# Designing a minibinder for ribosomal protein S9

The target is the bacterial 30S ribosomal protein S9.

Target sequence: MEHAVGTRKRAVAKVWLLPGPGEFSINGKKIDEYLKRRDLVELALRPLHLTESVSKLDVKVQVSGGGVSAQASAISFGIARALVKHEPTYQKQLKDAGLLTRDSREKERMKYGLAKRRKSFQWTKR

Starting binder sequence: DFDYIRYFRRVARTFLRQLRRARREARRGGRESEEEFRRAIANAISVVTTLYRNLKREAEEEGRGELLERIYRDFMREVRRIA

Predicted structure:
């Protein structure tokens, strides 16, 4: 199971990707139900649309902090980072779209971060 | 916590619903709907097979390999009936 953290202002989004038909939940609610605004839904989905992964991956998000606009941005960054962990060839495409804003603190965290340490199943490693 | 068998069943069921819907559209539509149906079949098989392979080792270690395999075989049987 690939996961990553996206942040924007005070919003923090923990994102998990699993092979699946395209289900998307945020804090236990469907994406439309949680974000409500069409523009925020599209913002959150941008990384999946760019990589043509909408019908191939289920997304689970736990998000907290900030306003809903900041949360949608945090979610999109988290999804983009999780996609790159799953398929590194997406990095240039997602970076060029502004979905992988990398600074030294984020690089430092990823360097020390645990790519995968779970003894339980890993959904995306195969 | 996370029940991967329940998740796998749900994924398989969701794809089958999507395929049945796509079949109905293909029967009504022209060539474009038929091509979409074929792509949907290929995608469903690819995703479910990938998920099955990712889960197989863990399921076998937990004594649930037969259950996982049965769900996968049932899915493939239903896909063949839909196609």
């Amino acid at each position: 199971m690939e996961h990553a953290v996206g942040t924007r202002k005070r919003a923090v989004a923990k994102v998990w990707l699993l092979p699946g038909p395209g289900e998307f939940s945020i804090n236990g609610k469907k994406i439309d139900e949680y974000l409500k605004r069409r523009d925020l839904v599209e913002l959150a989905l941008r990384p999946l649309h760019l990589t043509e992964s909408v019908s191939k991956l289920d997304v689970k998000v736990q998000v907290s902090g900030g306003g809903v606009s900041a949360q949608a941005s945090a979610i999109s960054f988290g999804i983009a980072r999780a996609l790159v962990k799953h398929e590194p060839t997406y990095q240039k495409q997602l970076k060029d779209a502004g979905l992988l804003t990398r600074d030294s603190r984020e690089k430092e965290r990823m360097k020390y971060g645990l790519a995968k340490r779970r003894k339980s199943f890993q959904w995306t490693k195969r | 916590d996370f029940d991967y068998i329940r998740y796998f069943r749900r994924v398989a069921r969701t794809f089958l619903r999507q395929l049945r819907r796509a079949r109905r559209e293909a029967r009504r539509g022209g060539r474009e709907s038929e091509e979409e149906f074929r792509r949907a079949i290929a995608n469903a098989i690819s995703v479910v097979t990938t998920l099955y392979r990712n889960l197989k080792r863990e399921a076998e270690e937990e004594g649930r390999g037969e259950l996982l395999e049965r769900i996968y075989r049932d899915f493939m049987r239903e896909v063949r009936r839909i196609a």

Every structure and binding outcome described here comes from computation rather than from experiment.

## Helix 2 and the binder's N-terminal loop

The first variant pairs S46E with T50K, and in the predictions the change seems to help binding. Both positions lie on helix 2 of the binder, where Ser46 makes no lasting contact and Thr50 only grazes the target's Pro19. The new Glu46 forms a salt bridge with target Lys56, while Lys50 rests against Pro19 and hydrogen bonds to target His86. Longer side chains plausibly span gaps that serine and threonine cannot, but the binder also shifts on the target, and neither substitution can be credited alone. Both are carried forward in the new running best.

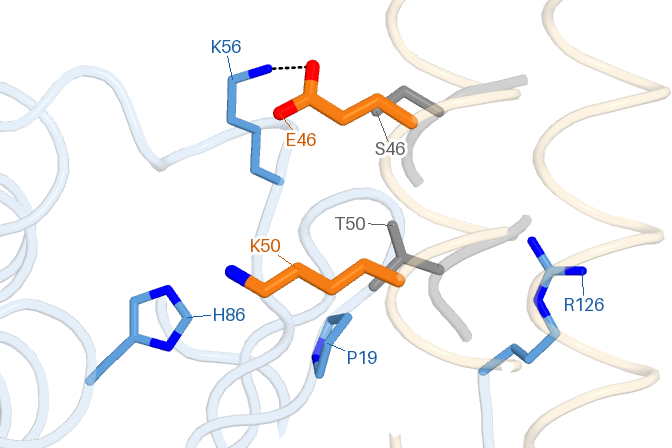
S46E and T50K, with old side chains in gray, new ones in orange, and target residues Pro19, Lys56, His86 and Arg126 in blue. Only one of the repeated predictions is pictured each time, with dashes for its possible hydrogen bonds; the text counts only contacts that most of the models share.

For D1S, F2G, E46L and L51V together, the computed result is far weaker binding. In the running best, Phe2 in the binder's N-terminal loop lies against target Leu18 and Trp123. On helix 2, Glu46 pairs with target Lys56 and Leu51 covers target Pro19, while the binder's Asp1 has no regular partner. The variant cannot be placed reliably on the target, so its new contacts are unknown. Losing an aromatic ring, a negative charge and some hydrophobic reach all at once is a likely cause. None of the four is kept.

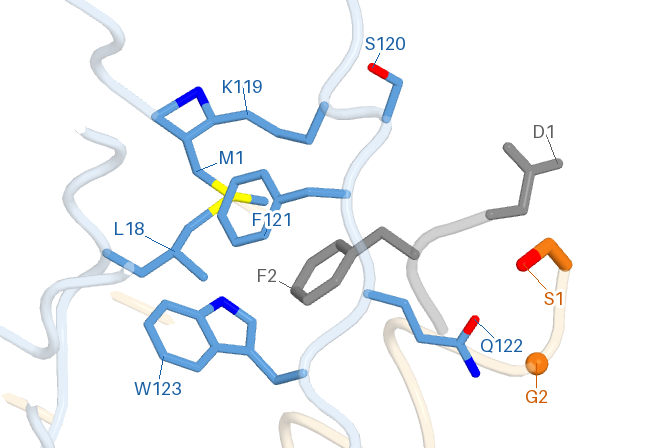
F2G and D1S, overlaid on the earlier pose, with target residues including Met1, Leu18, Phe121 and Trp123.

Introduced into this binder, D1R, D3E, V47I and E58D are a large predicted setback. Of the binder residues replaced, only Val47 on helix 2 consistently touches the target, fitting against its Pro19, Gly20 and Lys56. With the substitutions, no dependable arrangement of the complex emerges. Isoleucine adds just one carbon, which could matter in a snug site, although the changes in the loop and at binder position 58 may also contribute. The running best stays.

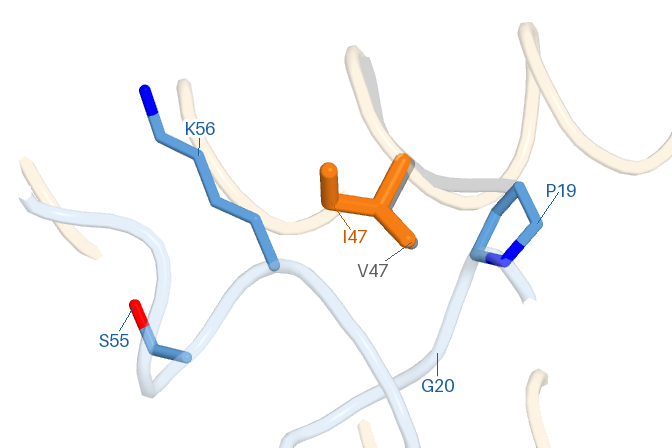
V47I beside target Pro19, Gly20, Ser55 and Lys56.

In the mutant carrying V47L and L51F, modelled target binding is greatly diminished. The binder's Val47 and Leu51 sit one turn apart on helix 2, and both press on target Pro19. Their replacements are still hydrophobic but larger, and the variant finds no convincing position on the target. This suggests that shape matters here as well as hydrophobicity, though the two effects cannot be separated. The pair is dropped.

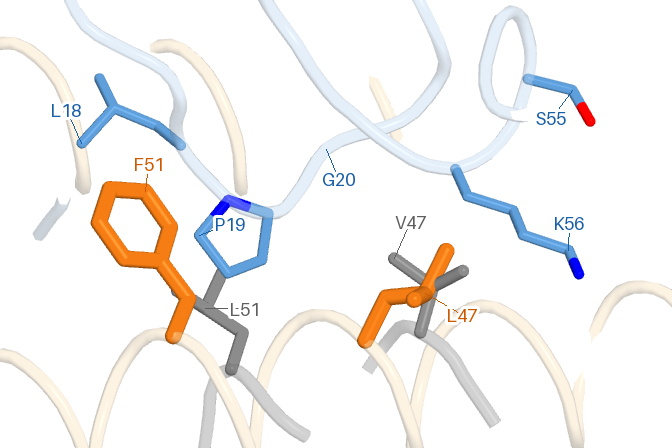
V47L and L51F with target Leu18, Pro19, Gly20, Ser55 and Lys56.

Relative to the running best, N54V is predicted to bind better. Asn54, about a turn beyond Leu51 on binder helix 2, only brushes target Pro19, whereas valine settles against it as the binder shifts position. A proline ring offers a nonpolar surface and has no backbone NH to donate, so a small hydrocarbon side chain probably suits it better than an amide. Because the substitution comes alone, the gain belongs to it. N54V joins S46E and T50K in the running best.

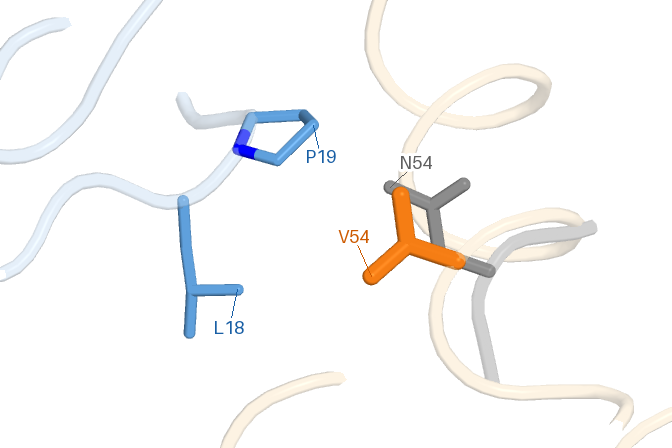
N54V next to target Leu18 and Pro19.

What V47D does to predicted binding is reduce it sharply. The binder's Val47 lies against target Pro19, Gly20 and Lys56, and with aspartate in its place the complex has no well-defined structure. A nearby lysine might seem to invite an acid, but burying a carboxylate against proline and glycine means stripping away its water. That cost, along with the lost nonpolar contact, probably outweighs any attraction. Valine stays.

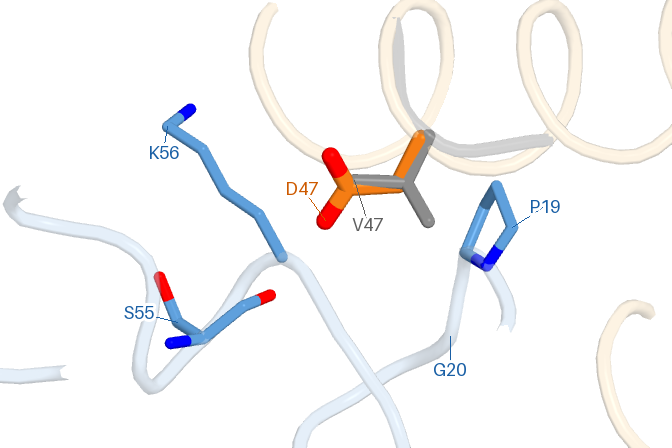
V47D, superimposed on the earlier pose, with target Pro19, Gly20, Ser55 and Lys56.

## Where both helices meet the target's loops

The combination of Y7F, N43S, E46Q and V47E seems to hurt modelled binding badly. On binder helix 1, Tyr7 contacts target Leu18 and Asp58, and hydrogen bonds to Asp58 and the backbone of Pro19. On helix 2, Asn43 hydrogen bonds to target Lys56 and the backbone of Ser55. Phenylalanine lacks the tyrosine hydroxyl, serine is shorter than asparagine, glutamine removes the charge needed for the Glu46 salt bridge, and glutamate puts a charge in the nonpolar site of Val47. Any of these could explain why no trustworthy complex is obtained, and all are discarded.

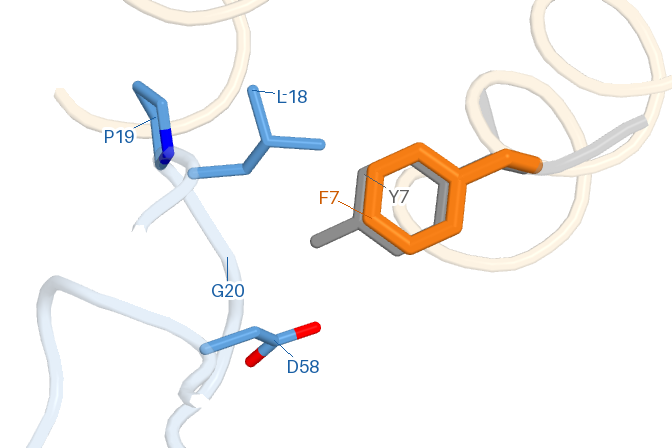
Y7F, placed on the earlier pose, with target Leu18, Pro19, Gly20 and Asp58.

Computation gives much weaker binding for V11L, F15M, K50D and L51M. In the running best, Val11 and Phe15 of helix 1 cover target Gly20 and Pro21, while Lys50 and Leu51 of helix 2 meet Pro19. The two helices thus grip neighbouring parts of one short target segment. The variant reshapes three hydrophobic side chains and trades a long basic one for a short acid, and its placement becomes uncertain. Disturbing both sides of that grip is a reasonable explanation. The running best is unchanged.

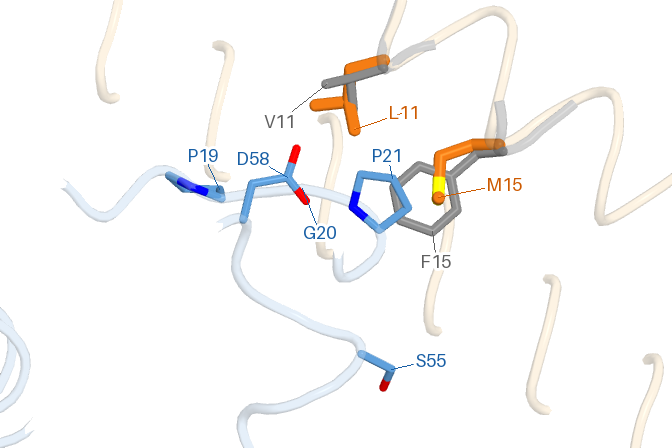
F15M and V11L, overlaid on the earlier pose, with target Pro19, Gly20, Pro21, Ser55 and Asp58.

Introduced together, V11W and N43Y are a major setback for predicted binding. The binder's Trp11 keeps valine's contact with target Pro21, loses Gly20, reaches Glu23 and hydrogen bonds to Asp58. Its Tyr43 gives up asparagine's hydrogen bonds to target Ser55 and Lys56 and merely skims Gly20 and Pro21.

The whole binder moves as well. Its Phe2 gains contacts with target Trp16 and Lys60, and its Leu51 with Leu18. However, its Tyr7 loses the bond to the Pro19 backbone, its Thr14 leaves Pro21, and its Phe15 leaves Gly20. The bulky rings appear to displace the binder, with the new contacts failing to repay those lost. Neither substitution is kept.

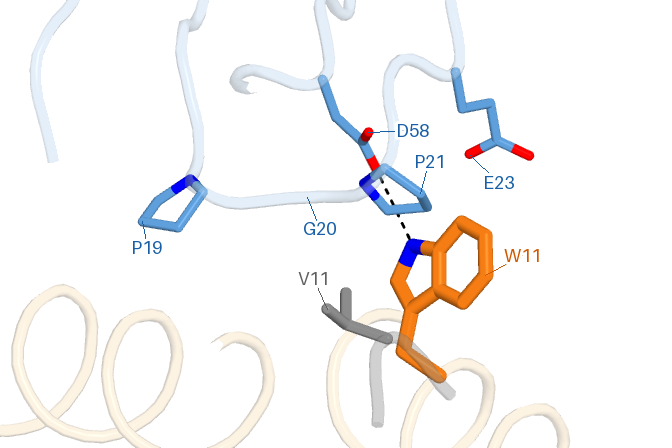
V11W among target Pro19, Gly20, Pro21, Glu23 and Asp58.

## Positions outside the contact surface

In the mutant with Y4N, Y52K, K56R and E61A, computed target binding is enhanced. All four are binder positions, including this Lys56, with position 4 on helix 1 and the rest on helix 2. None makes a persistent target contact before or after, so the contacts do not explain the gain. The four are carried forward as a group in the running best.

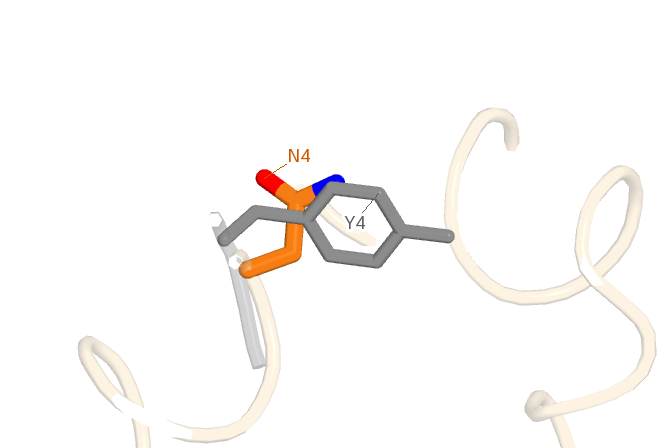
Y4N on the binder, with no target residue near enough to be drawn.

Relative to the running best, I45V is expected to bind about the same. Neither isoleucine nor valine at this helix 2 position engages the target steadily, so removing one carbon presumably leaves the interface as it is. The running best retains Ile45.

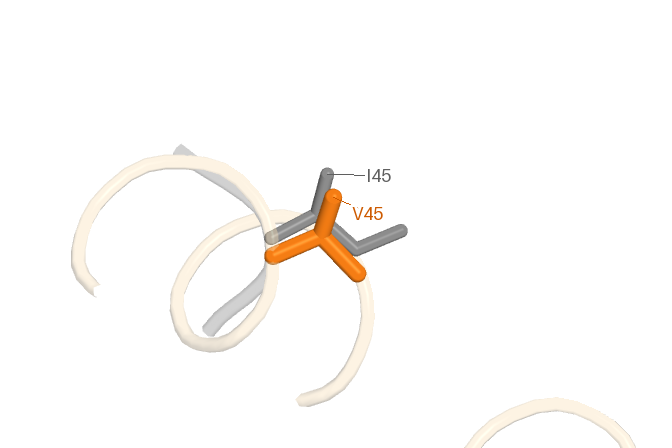
I45V on the binder, with no target residue close enough to show.

## The target's Lys56 loop and its Leu18 to Pro21 stretch

What E46S with V47T does to modelled binding is reduce it. Returning binder position 46 to serine removes the salt bridge to target Lys56. The binder's Thr47, similar to valine in shape but more polar, still meets target Pro19 and Gly20 but no longer Lys56. Even the unchanged binder Asn43 loses its hydrogen bond to that lysine. These losses suggest that Asn43, Glu46 and Val47 cooperate to hold a flexible target side chain in place. The pair is not adopted.

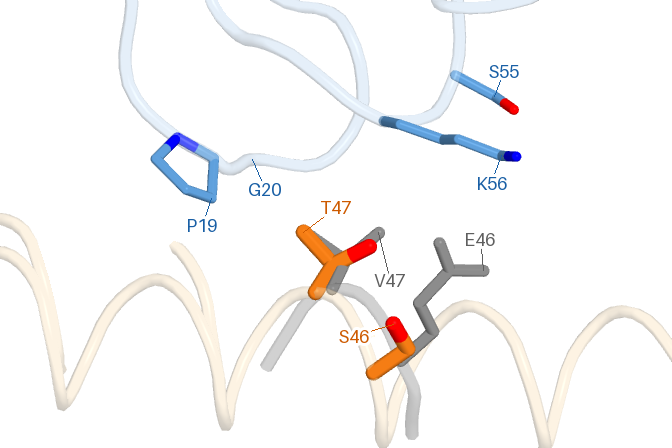
V47T and E46S with target Pro19, Gly20, Ser55 and Lys56.

The N43M change seems to hurt predicted binding severely. The binder's Asn43 hydrogen bonds to the target's Ser55 backbone and to Lys56. Methionine lies against the same two residues but makes neither bond. Since nothing else is substituted, this is good evidence that the site favors a well-placed polar group over simple nonpolar contact. Asparagine stays.

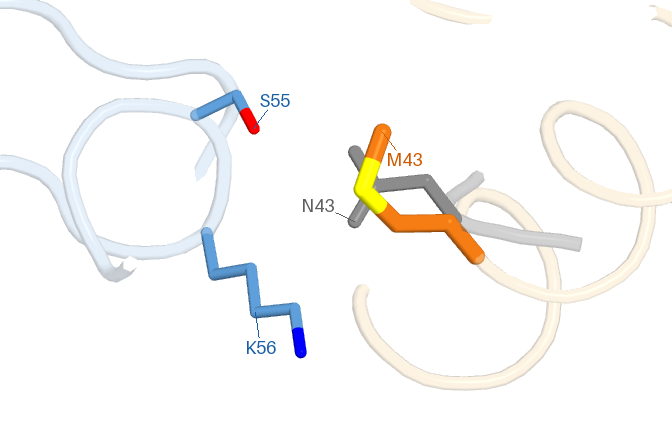
N43M beside target Ser55 and Lys56.

For N4P with R57A, computed binding is essentially unaltered. Binder position 4, at the start of helix 1, and position 57, on helix 2, have no stable target contacts in either design. Proline often disrupts a helix but is usually tolerated in the first turn, which may be why it passes here. The running best is left as it is.

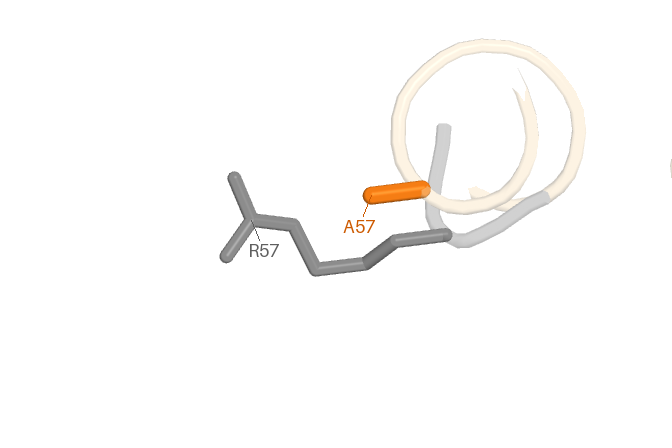
R57A on the binder, with no target residue within drawing distance.

Introduced into the running best, F2M, R6E, V54Y and R57E are a setback for predicted binding. The binder's Met2 fails to keep the contact that Phe2 makes with target Leu18. Its Tyr54 does reach Leu18, but gives up valine's contact with Pro19. Binder positions 6 and 57 have no steady partners before or after. The two lost contacts offer a plausible explanation, although two charge reversals could also matter, and the variant is set aside.

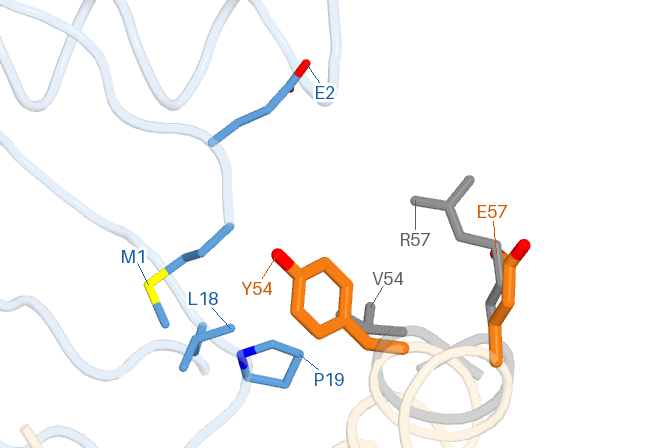
V54Y and R57E with target Met1, Glu2, Leu18 and Pro19.

In mutant F15Q, modelled target binding is drastically diminished. Phe15 on binder helix 1 lies over target Gly20 and Pro21, and with glutamine there the binder has no reliable placement. Glycine leaves its backbone exposed and proline stacks well with aromatic rings, so this surface probably suits a broad nonpolar face far better than a flexible amide. Phenylalanine is retained.

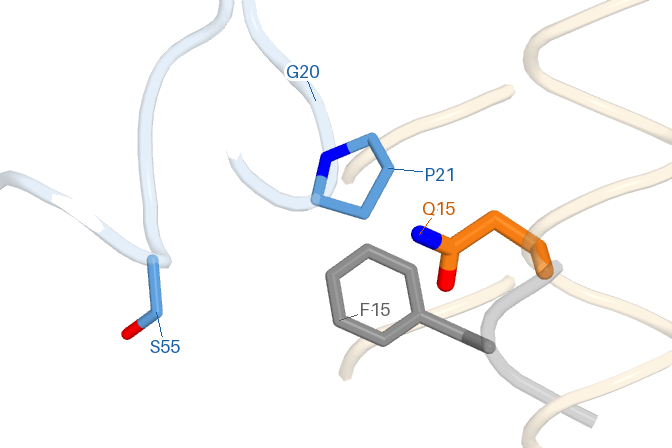
F15Q near target Gly20, Pro21 and Ser55.

Relative to the running best, the variant with F2W, T14S, N43Q and V47M is predicted to bind far worse. Each replaced binder residue has target partners: Phe2 meets Leu18, Thr14 meets Pro21, Asn43 bonds to Ser55 and Lys56, and Val47 fits against Pro19, Gly20 and Lys56. The variant gives no credible complex from which to read new contacts. Every substitution preserves the broad chemical class while altering size, which points to geometry as the problem without identifying the position responsible. None is carried forward.

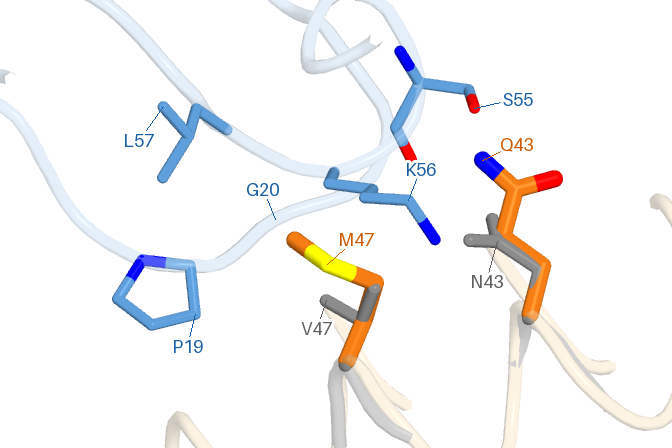
V47M and N43Q, superimposed on the earlier pose, with target Pro19, Gly20, Ser55, Lys56 and Leu57.

## The interface as a whole

The best design overall carries Y4N, S46E, T50K, Y52K, N54V, K56R and E61A. It is predicted to bind far better than the starting binder, and its interface is modelled with confidence.

Final binder sequence: DFDNIRYFRRVARTFLRQLRRARREARRGGRESEEEFRRAIANAIEVVTKLKRVLRREAEAEGRGELLERIYRDFMREVRRIA

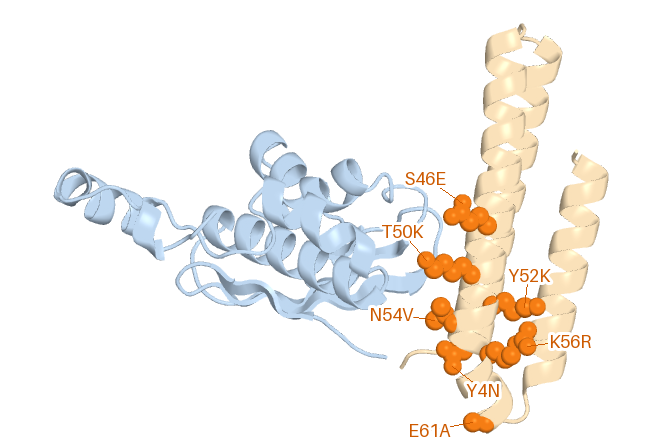
The whole final complex, with the target in pale blue, the binder in pale orange, and side chains that differ from the start as orange spheres.

The predictions favor a binder that fits closely around the target's Leu18 to Pro21 stretch. The binder's aromatic Phe2 and Tyr7 cover Leu18, with the tyrosine also hydrogen bonding to target Asp58 and the Pro19 backbone. Its compact Val11 and Thr14 and the ring of Phe15 cover the Gly20 and Pro21 end. From helix 2, the aliphatic Val47, Leu51 and Val54 join the long side chain of Lys50 around Pro19. At the target's Ser55 and Lys56, the predictions favor polar partners: a short hydrogen-bonding amide at binder position 43 and an acid at 46.

The clearest things to avoid, each tested alone, are an acid at binder position 47, a polar amide in place of Phe15, and a nonpolar replacement for Asn43. Added bulk at positions 11, 47 and 51 is also suspect, though it appears only alongside other substitutions. Every variant that replaces Val47 has weaker predicted binding, so even conservative changes there deserve caution.